Designing a minibinder against UPF0122 protein GXZ07_06170

A leucine near the C-terminus of the Bacillota UPF0122 protein GXZ07_06170 is the landmark of this site: the first and second helices of an 89-residue minibinder converge on it.

Target sequence: MLEKVNRINFLIDFYDQLLTKKQKNIMEMYYKENLSLGEIADQLNITRQAVHDILSRAVGALERWEAKLKLYEAYLQRKKEGQEILDILANSELTPHDLERICNIVRRVLLDS

Starting binder sequence: MKIDSDEETKKKLVEAFLSLLRENPNKEEVKEAMINFFKKYIEFQKKFAKESVKALKAGPSASSEVFKKFRKLEIKMLYDFVQKLEELQ

Predicted starting complex, target first:
């Protein structure tokens, strides 16, 4: 549950410009402002079922865009690779093996992207 | 500025970076500069991805302009970083 909510919040960050204004507004009310379906329905003067349907379609659209573009997946991979470099650099002495690992990661991150 | 020219410039900057790192890999200031650069680079990549999605809605011309802008920014970031490493030698 929390993991899915965190994922959806990141997908909103990447892809919200691809949603309609209404979808974007309702997604922000629900996932960023933590309003209930009833509260959103009351504010927009629509039914709870309409809010639920708009949220469901918006989440589906975000997931379809991520399946196609994989921008969140790529970001997670780059963050992981960057963290690996930071972890190696935290050592008090870099060995020749550590340097080779850093160089390989650097080439992958900077030249393969 | 041409894609091939930018790509070759980027490759040369990355090789200069790695060469300078190998000269003084355990110098504290070099390690700190590396850490700062990669933190900024990860945030730069996130911003590029978000702007690329925004440009998809605006069409192919907007997408091309975002790509060109971010290639130039990336090269500037690398150039500034390589200059800093040279100063730290």

That leucine is Leu110. Binder helix 1 lies along target residues Leu99 to Leu111, while helix 2 runs past the target's Leu89, Arg78 and Tyr75 toward its Phe14. Every structure and every effect on binding described here is computed, not measured. Each mutant is built on and compared with the baseline, the best design so far, and its replacements carry forward only if it becomes the new baseline.

1. K10E+K11Q removes two positive charges from helix 1. Lys10 rests against target Leu110 and Leu111 and hydrogen-bonds to the Leu110 backbone, while Lys11 only grazes Leu111. The mutant scores about level with the baseline. Glu10 keeps just the Leu111 contact and Gln11 stays peripheral, suggesting that the hydrogen bond is dispensable.

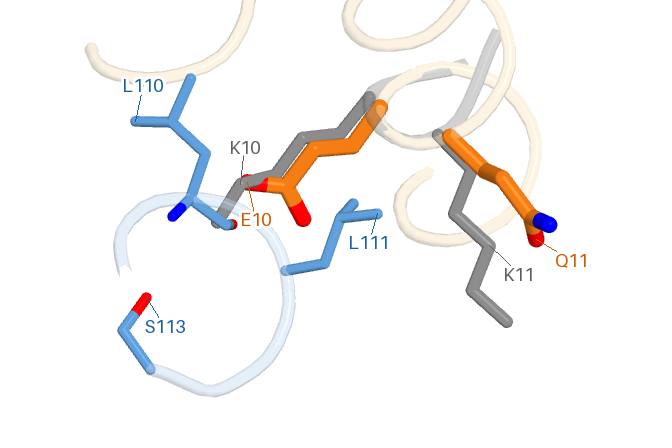
K10E+K11Q near target Leu110, Leu111 and Ser113, with old side chains gray, new ones orange and target residues blue. Each close-up shows one of several predicted models, with close polar atoms joined by dashes; the text goes by what most predictions agree on, which may be fewer bonds.

2. I35V+Y41W alters helix 2, where Ile35 touches target Leu86 and Tyr41 lies against Val109 and Leu110. The pair is predicted to improve binding and becomes the baseline. Val35 meets both Leu86 and Leu89, and Trp41 adds target Arg78 to the tyrosine's partners. Binder Ile42 gains target Lys79 and Gly82, although binder Lys10 leaves Leu111 and Phe17 leaves Leu110. The broader indole ring may span the target's helices better, but neither replacement is tested alone.

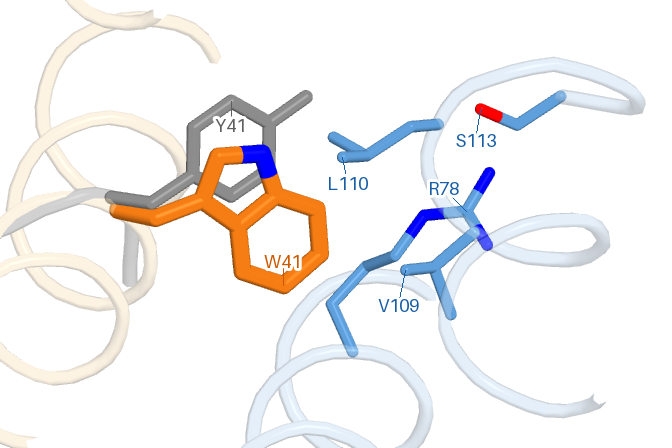
Y41W with target Arg78, Val109, Leu110 and Ser113.

3. E15D+P25D replaces Glu15 in helix 1, which forms a salt bridge with target Arg107, and Pro25 in the following loop, which touches target Leu99. The predicted effect is neutral. Asp15 has no lasting partner, Asp25 still meets Leu99, and binder Asn26 loses its packing against target Glu93 and Leu94. The lost contacts appear to contribute little.

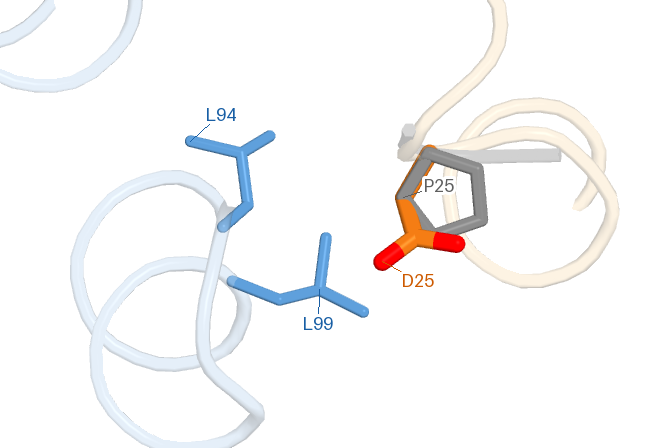
P25D beside target Leu94 and Leu99.

4. E15D alone shortens the acidic side chain paired with target Arg107 by one carbon. It is predicted to be harmless, with no gain. This time Asp15 keeps the salt bridge. Since the outcome is similar with or without it, this ion pair is probably not an anchor.

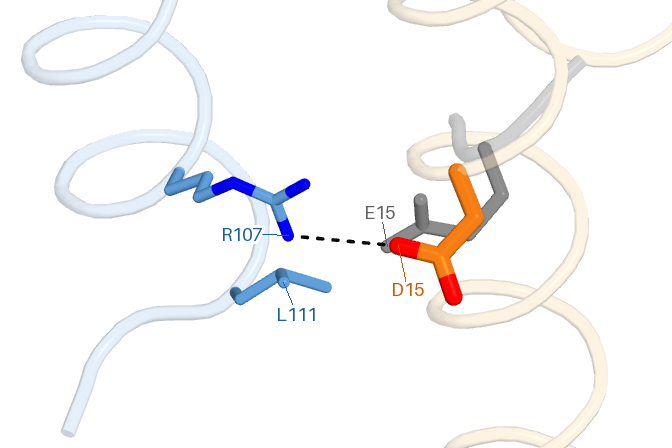
E15D with target Arg107 and Leu111.

5. K31Y+K39V replaces two lysines in helix 2. Lys31 hydrogen-bonds to the backbone of target loop residues Asn91 and Ser92, and Lys39 leans on target Leu86. The mutant scores below the baseline. Tyr31 instead touches target Leu94 and bonds to its backbone, binder Asn26 loses its packing there, and Val39 retains Leu86. A flexible amine may suit the loop's carbonyls better than a phenol does, though either replacement could be responsible.

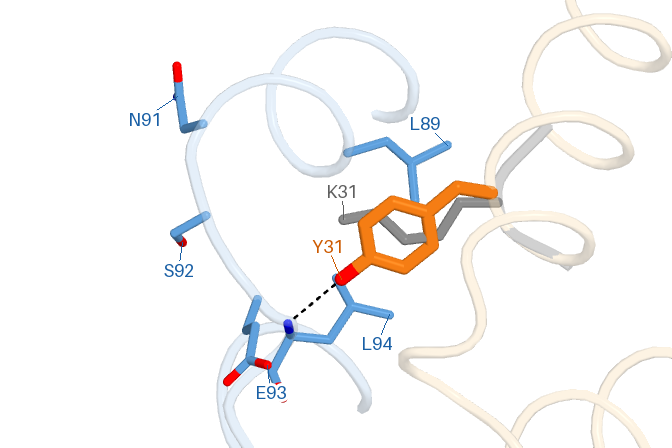
K31Y near target Leu89 and Asn91 through Leu94.

6. V53G removes a helix 2 side chain that nestles against target Phe14, Tyr15 and Leu18. By the model, this mutant is more likely to bind, and it becomes the baseline. The Gly53 backbone hydrogen-bonds to target Gln17, which binder Lys57 releases. Binder Ser52 gains target Leu71, Leu56 gains Tyr15, and Lys46 shifts from Phe14 to Phe10. Glycine usually costs helix stability, but here the missing bulk seems to let neighbouring residues settle against the target.

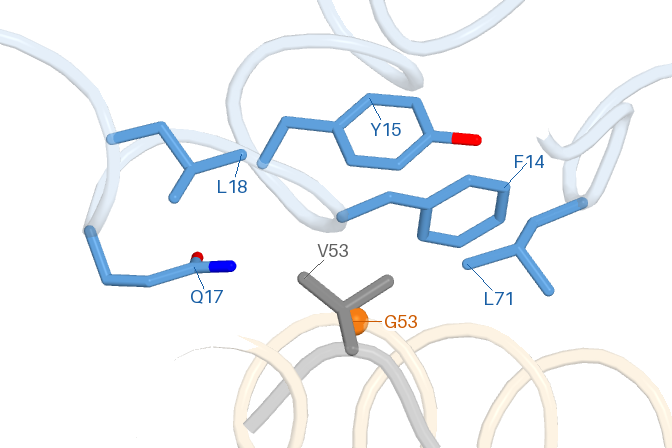
V53G with target Phe14, Tyr15, Gln17, Leu18 and Leu71.

7. Q45D puts a negative charge in helix 2 where Gln45 lies against target Arg78. The replacement is predicted to be harmful. Asp45 does form a salt bridge with Arg78, and binder Lys50 gains target Asp13, but binder Ile42, Lys46 and Ser52 lose target Lys79, Phe10 and Leu71, respectively. The shorter side chain may make its ion pair at the expense of packing along the helix.

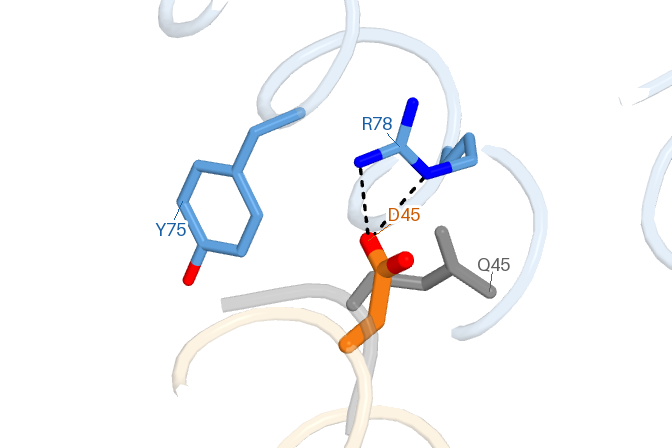
Q45D beside target Tyr75 and Arg78.

8. I42L moves the branch point of a helix 2 side chain that sits against target Lys79 and Gly82. The predicted effect is negative. Leu42 keeps both partners, binder Gln45 gains a hydrogen bond to target Arg78, Lys54 reaches Gln17, and Lys31 loses Leu94. These contacts do not readily explain the result, though isoleucine's shape may fit better beside the glycine.

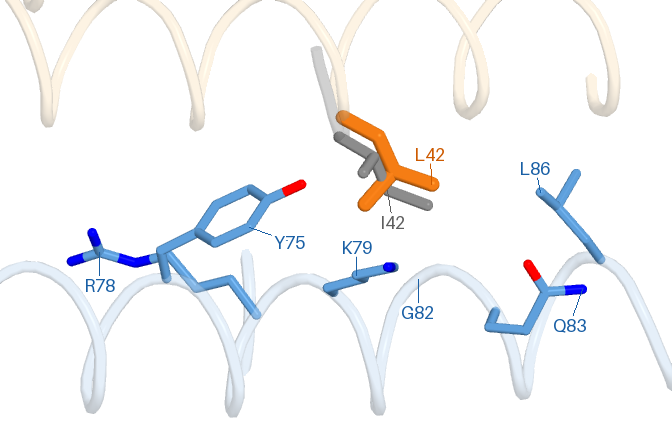
I42L among target Tyr75, Lys79, Gly82 and Leu86.

9. L18F+F38Y enlarges two hydrophobic residues. Binder Leu18 in helix 1 touches target Cys103, Val106 and Arg107, and Phe38 in helix 2 touches Ile85, Leu86 and Val106. The pair is predicted to impair binding. Phe18 keeps the same partners, but Tyr38 loses Val106, and target Leu110 trades packing with binder Lys10 for Leu78. A hydroxyl may be unwelcome in this nonpolar patch, or Phe18 may crowd it; the two effects cannot be separated.

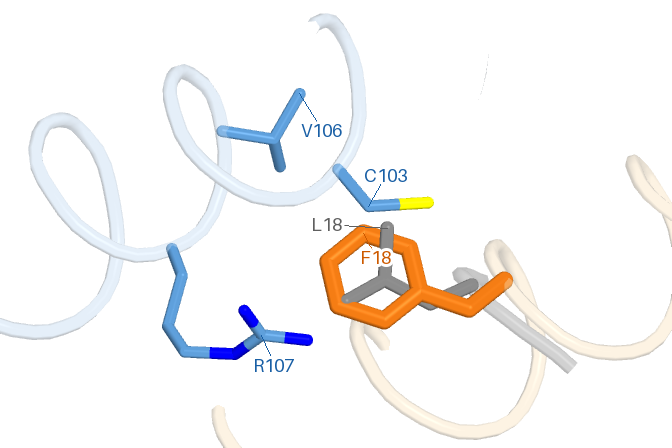
L18F with target Cys103, Val106 and Arg107.

10. K2N changes the beginning of helix 1, where Lys2 has no persistent contact with the target. Predicted binding is essentially unchanged, as might be expected given that Asn2 also stays clear of the interface. Far away, target Gln17 exchanges its hydrogen bond with binder Gly53 for contact with Lys54, which hints that this bond is not the main benefit of V53G.

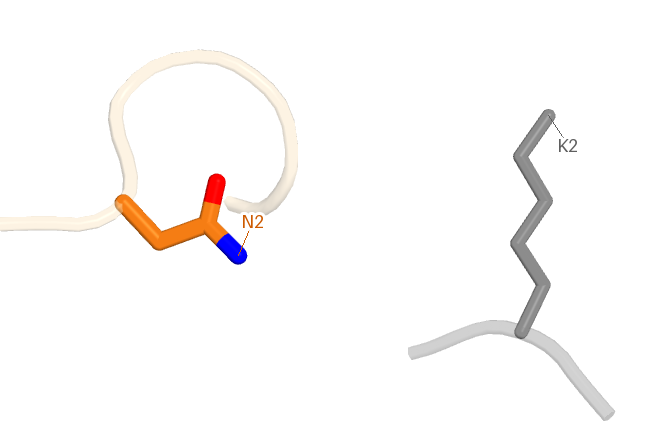
K2N, with the old binder laid onto the new pose and no target residue near enough to draw.

11. E7N+L21V alters two helix 1 positions: Glu7 has no regular partner, and Leu21 rests on target Leu99. The mutant scores about the same as the baseline. Asn7 remains unengaged and the shorter Val21 only brushes Leu99, so close packing at this edge seems optional.

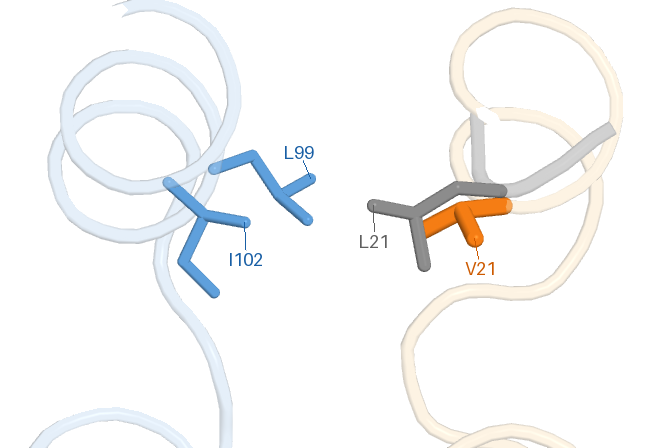
L21V near target Leu99 and Ile102.

12. M34L puts a branched side chain in helix 2 where the flexible Met34 meets target Leu89. The predicted effect is negligible. Leu34 makes the same contact, suggesting that either medium-sized hydrophobic residue serves here.

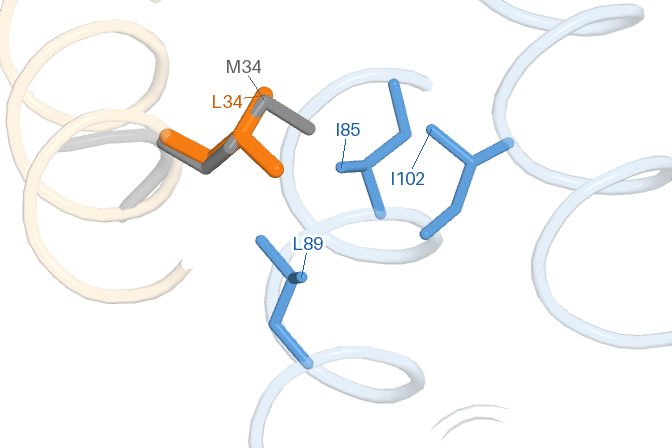
M34L with target Ile85, Leu89 and Ile102.

13. K46Y introduces an aromatic ring in helix 2, where Lys46 lies against target Phe10 and Tyr75. The mutant scores above the baseline and takes its place. Tyr46 keeps both partners, adds target Phe14 and Asp13, and hydrogen-bonds to Asp13. Tyrosine probably suits both sides of this patch's chemistry, offering a ring to the aromatic cluster and a hydroxyl to the carboxylate.

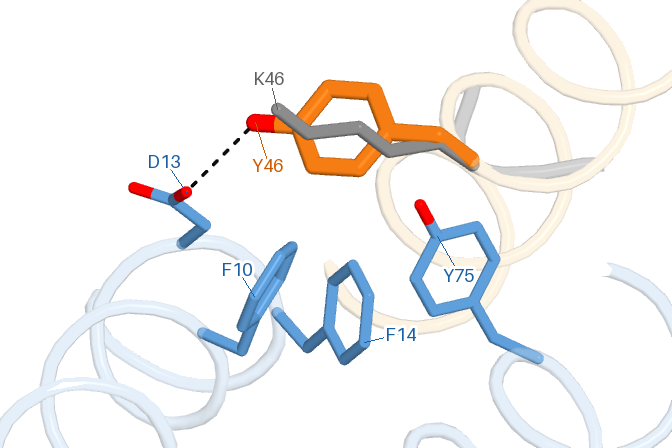
K46Y among target Phe10, Asp13, Phe14 and Tyr75.

14. I42D places an acid at the helix 2 position where isoleucine touches target Lys79 and Gly82. By the model, the mutant is less likely to bind. Asp42 forms a salt bridge with Lys79 but gives up the packing. Binder Lys31 and Lys39 lose target Leu94 and Leu86, while Phe17 regains Leu110. Together with I42L, this suggests a need for a particular nonpolar shape that charge pairing cannot replace.

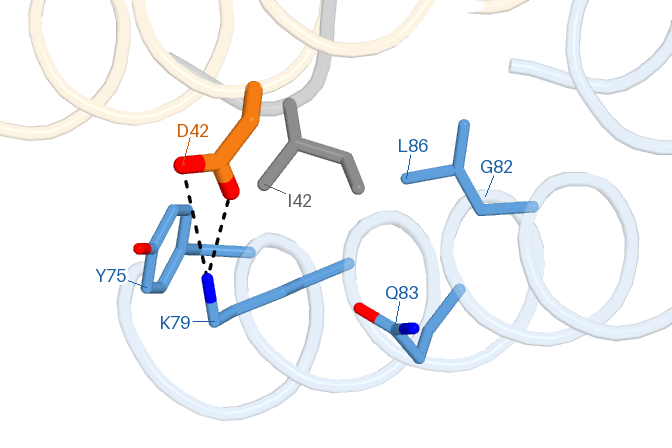
I42D among target Tyr75, Lys79, Gly82 and Leu86.

15. A49T+E74L changes Ala49 in helix 2, which touches target Phe14, and Glu74 in helix 3, which only skims target Leu110. The pair is predicted to be neither helpful nor harmful. Thr49 adds target Leu71 and Tyr75, and binder Leu74 and Phe17 settle against Leu110. However, binder Ser52 loses Leu71 and Lys10 loses its packing with Leu110, so gains and losses may cancel.

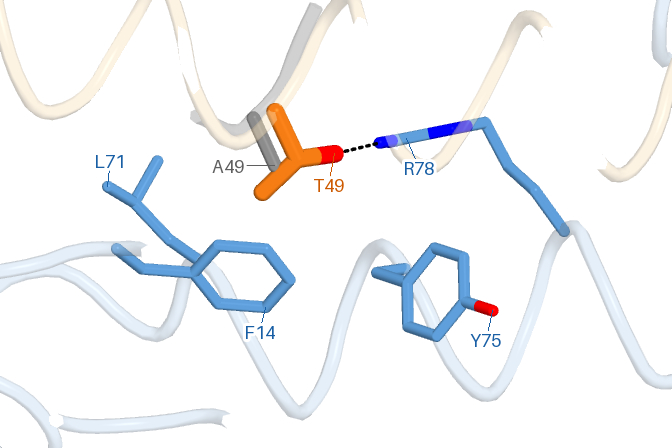
A49T with target Phe14, Leu71, Tyr75 and Arg78.

16. A49T alone enlarges the alanine facing target Phe14. It scores on a par with the baseline. Thr49 again reaches target Leu71 and Tyr75, and binder Ser52 again loses Leu71. The threonine apparently takes over surface that a neighbour already covers.

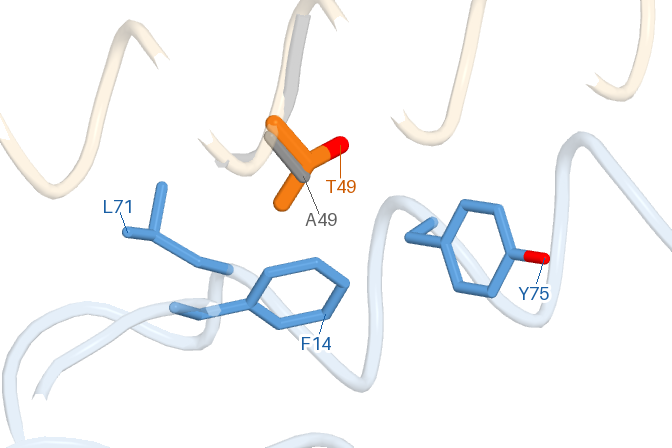
A49T beside target Phe14, Leu71 and Tyr75.

17. L56V shortens a residue late in helix 2 that contacts target Tyr15, Leu18 and Leu69. Predicted binding holds steady. Val56 keeps both leucines and swaps Tyr15 for target Trp65, plausibly an even exchange of hydrophobic surface.

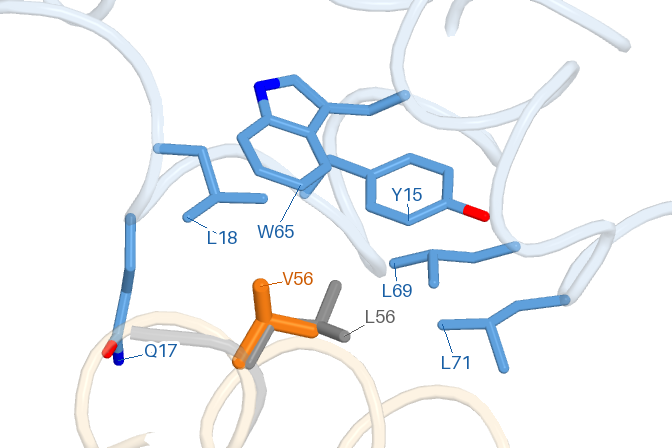
L56V near target Tyr15, Leu18, Trp65 and Leu69.

18. K54L makes a helix 2 position nonpolar where Lys54 has only glancing contact with target Phe14 and Gln17. The replacement is predicted to be harmless, and the baseline stands. Leu54 rests against Gln17, a polar partner that probably offers a leucine little reward.

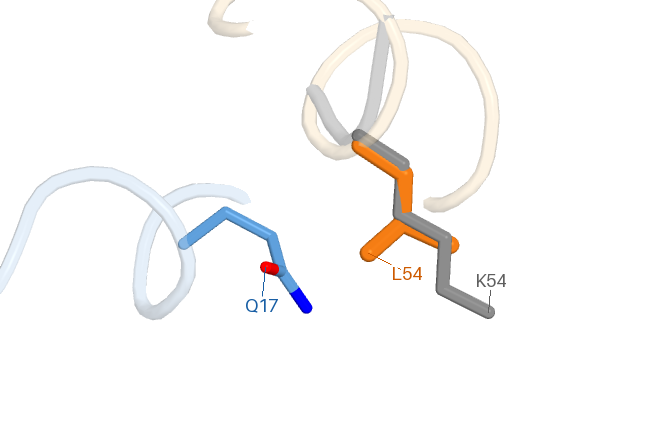
K54L beside target Gln17.

The best design overall is mutant 13, which carries I35V+Y41W+K46Y+V53G. It scores far above the starting binder, and its interface is predicted with confidence.

Final binder sequence: MKIDSDEETKKKLVEAFLSLLRENPNKEEVKEAMVNFFKKWIEFQYKFAKESGKALKAGPSASSEVFKKFRKLEIKMLYDFVQKLEELQ

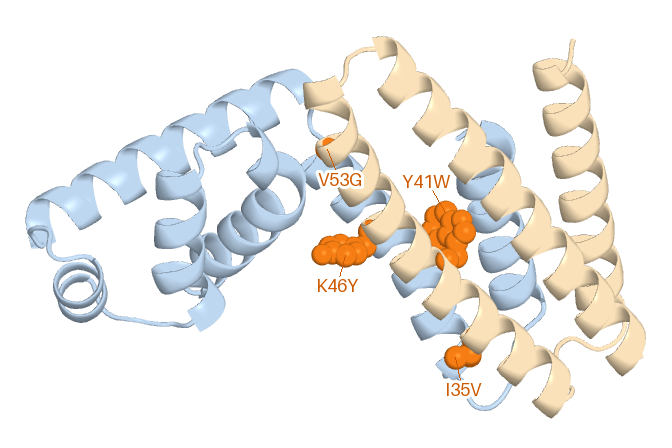
The whole final complex, with the target pale blue, the binder pale orange and side chains that differ from the start as orange spheres.

Against this target, the predictions favor a largely hydrophobic face formed by two helices. On helix 1, binder Val14, Phe17 and Leu18 cover the target's surface from Cys103 to Leu111. On helix 2, the favored arrangement has Phe38 against target Ile85, Leu86 and Val106, and an isoleucine at position 42 over Lys79 and Gly82. Binder Val35 and Trp41 are supported as a pair, with the large ring reaching from target Arg78 to Leu110. Farther along, the predictions favor tyrosine at binder position 46, matching the target's aromatic cluster and Asp13, and glycine at 53, where less bulk seems to let the helix sit better.

The predictions argue against aspartate at binder position 42 or 45, despite the salt bridges it makes, and against leucine at 42. They also disfavor L18F+F38Y and K31Y+K39V as pairs, so the cautious choice keeps Leu18, Phe38 and both lysines, with Lys31 bonding to the target's loop backbone. Binder positions 15, 21, 25, 34, 49, 54 and 56 tolerate the replacements tried without predicted gain. Above all, the predictions favor side chains that fit the target's shape while preserving their neighbours' packing.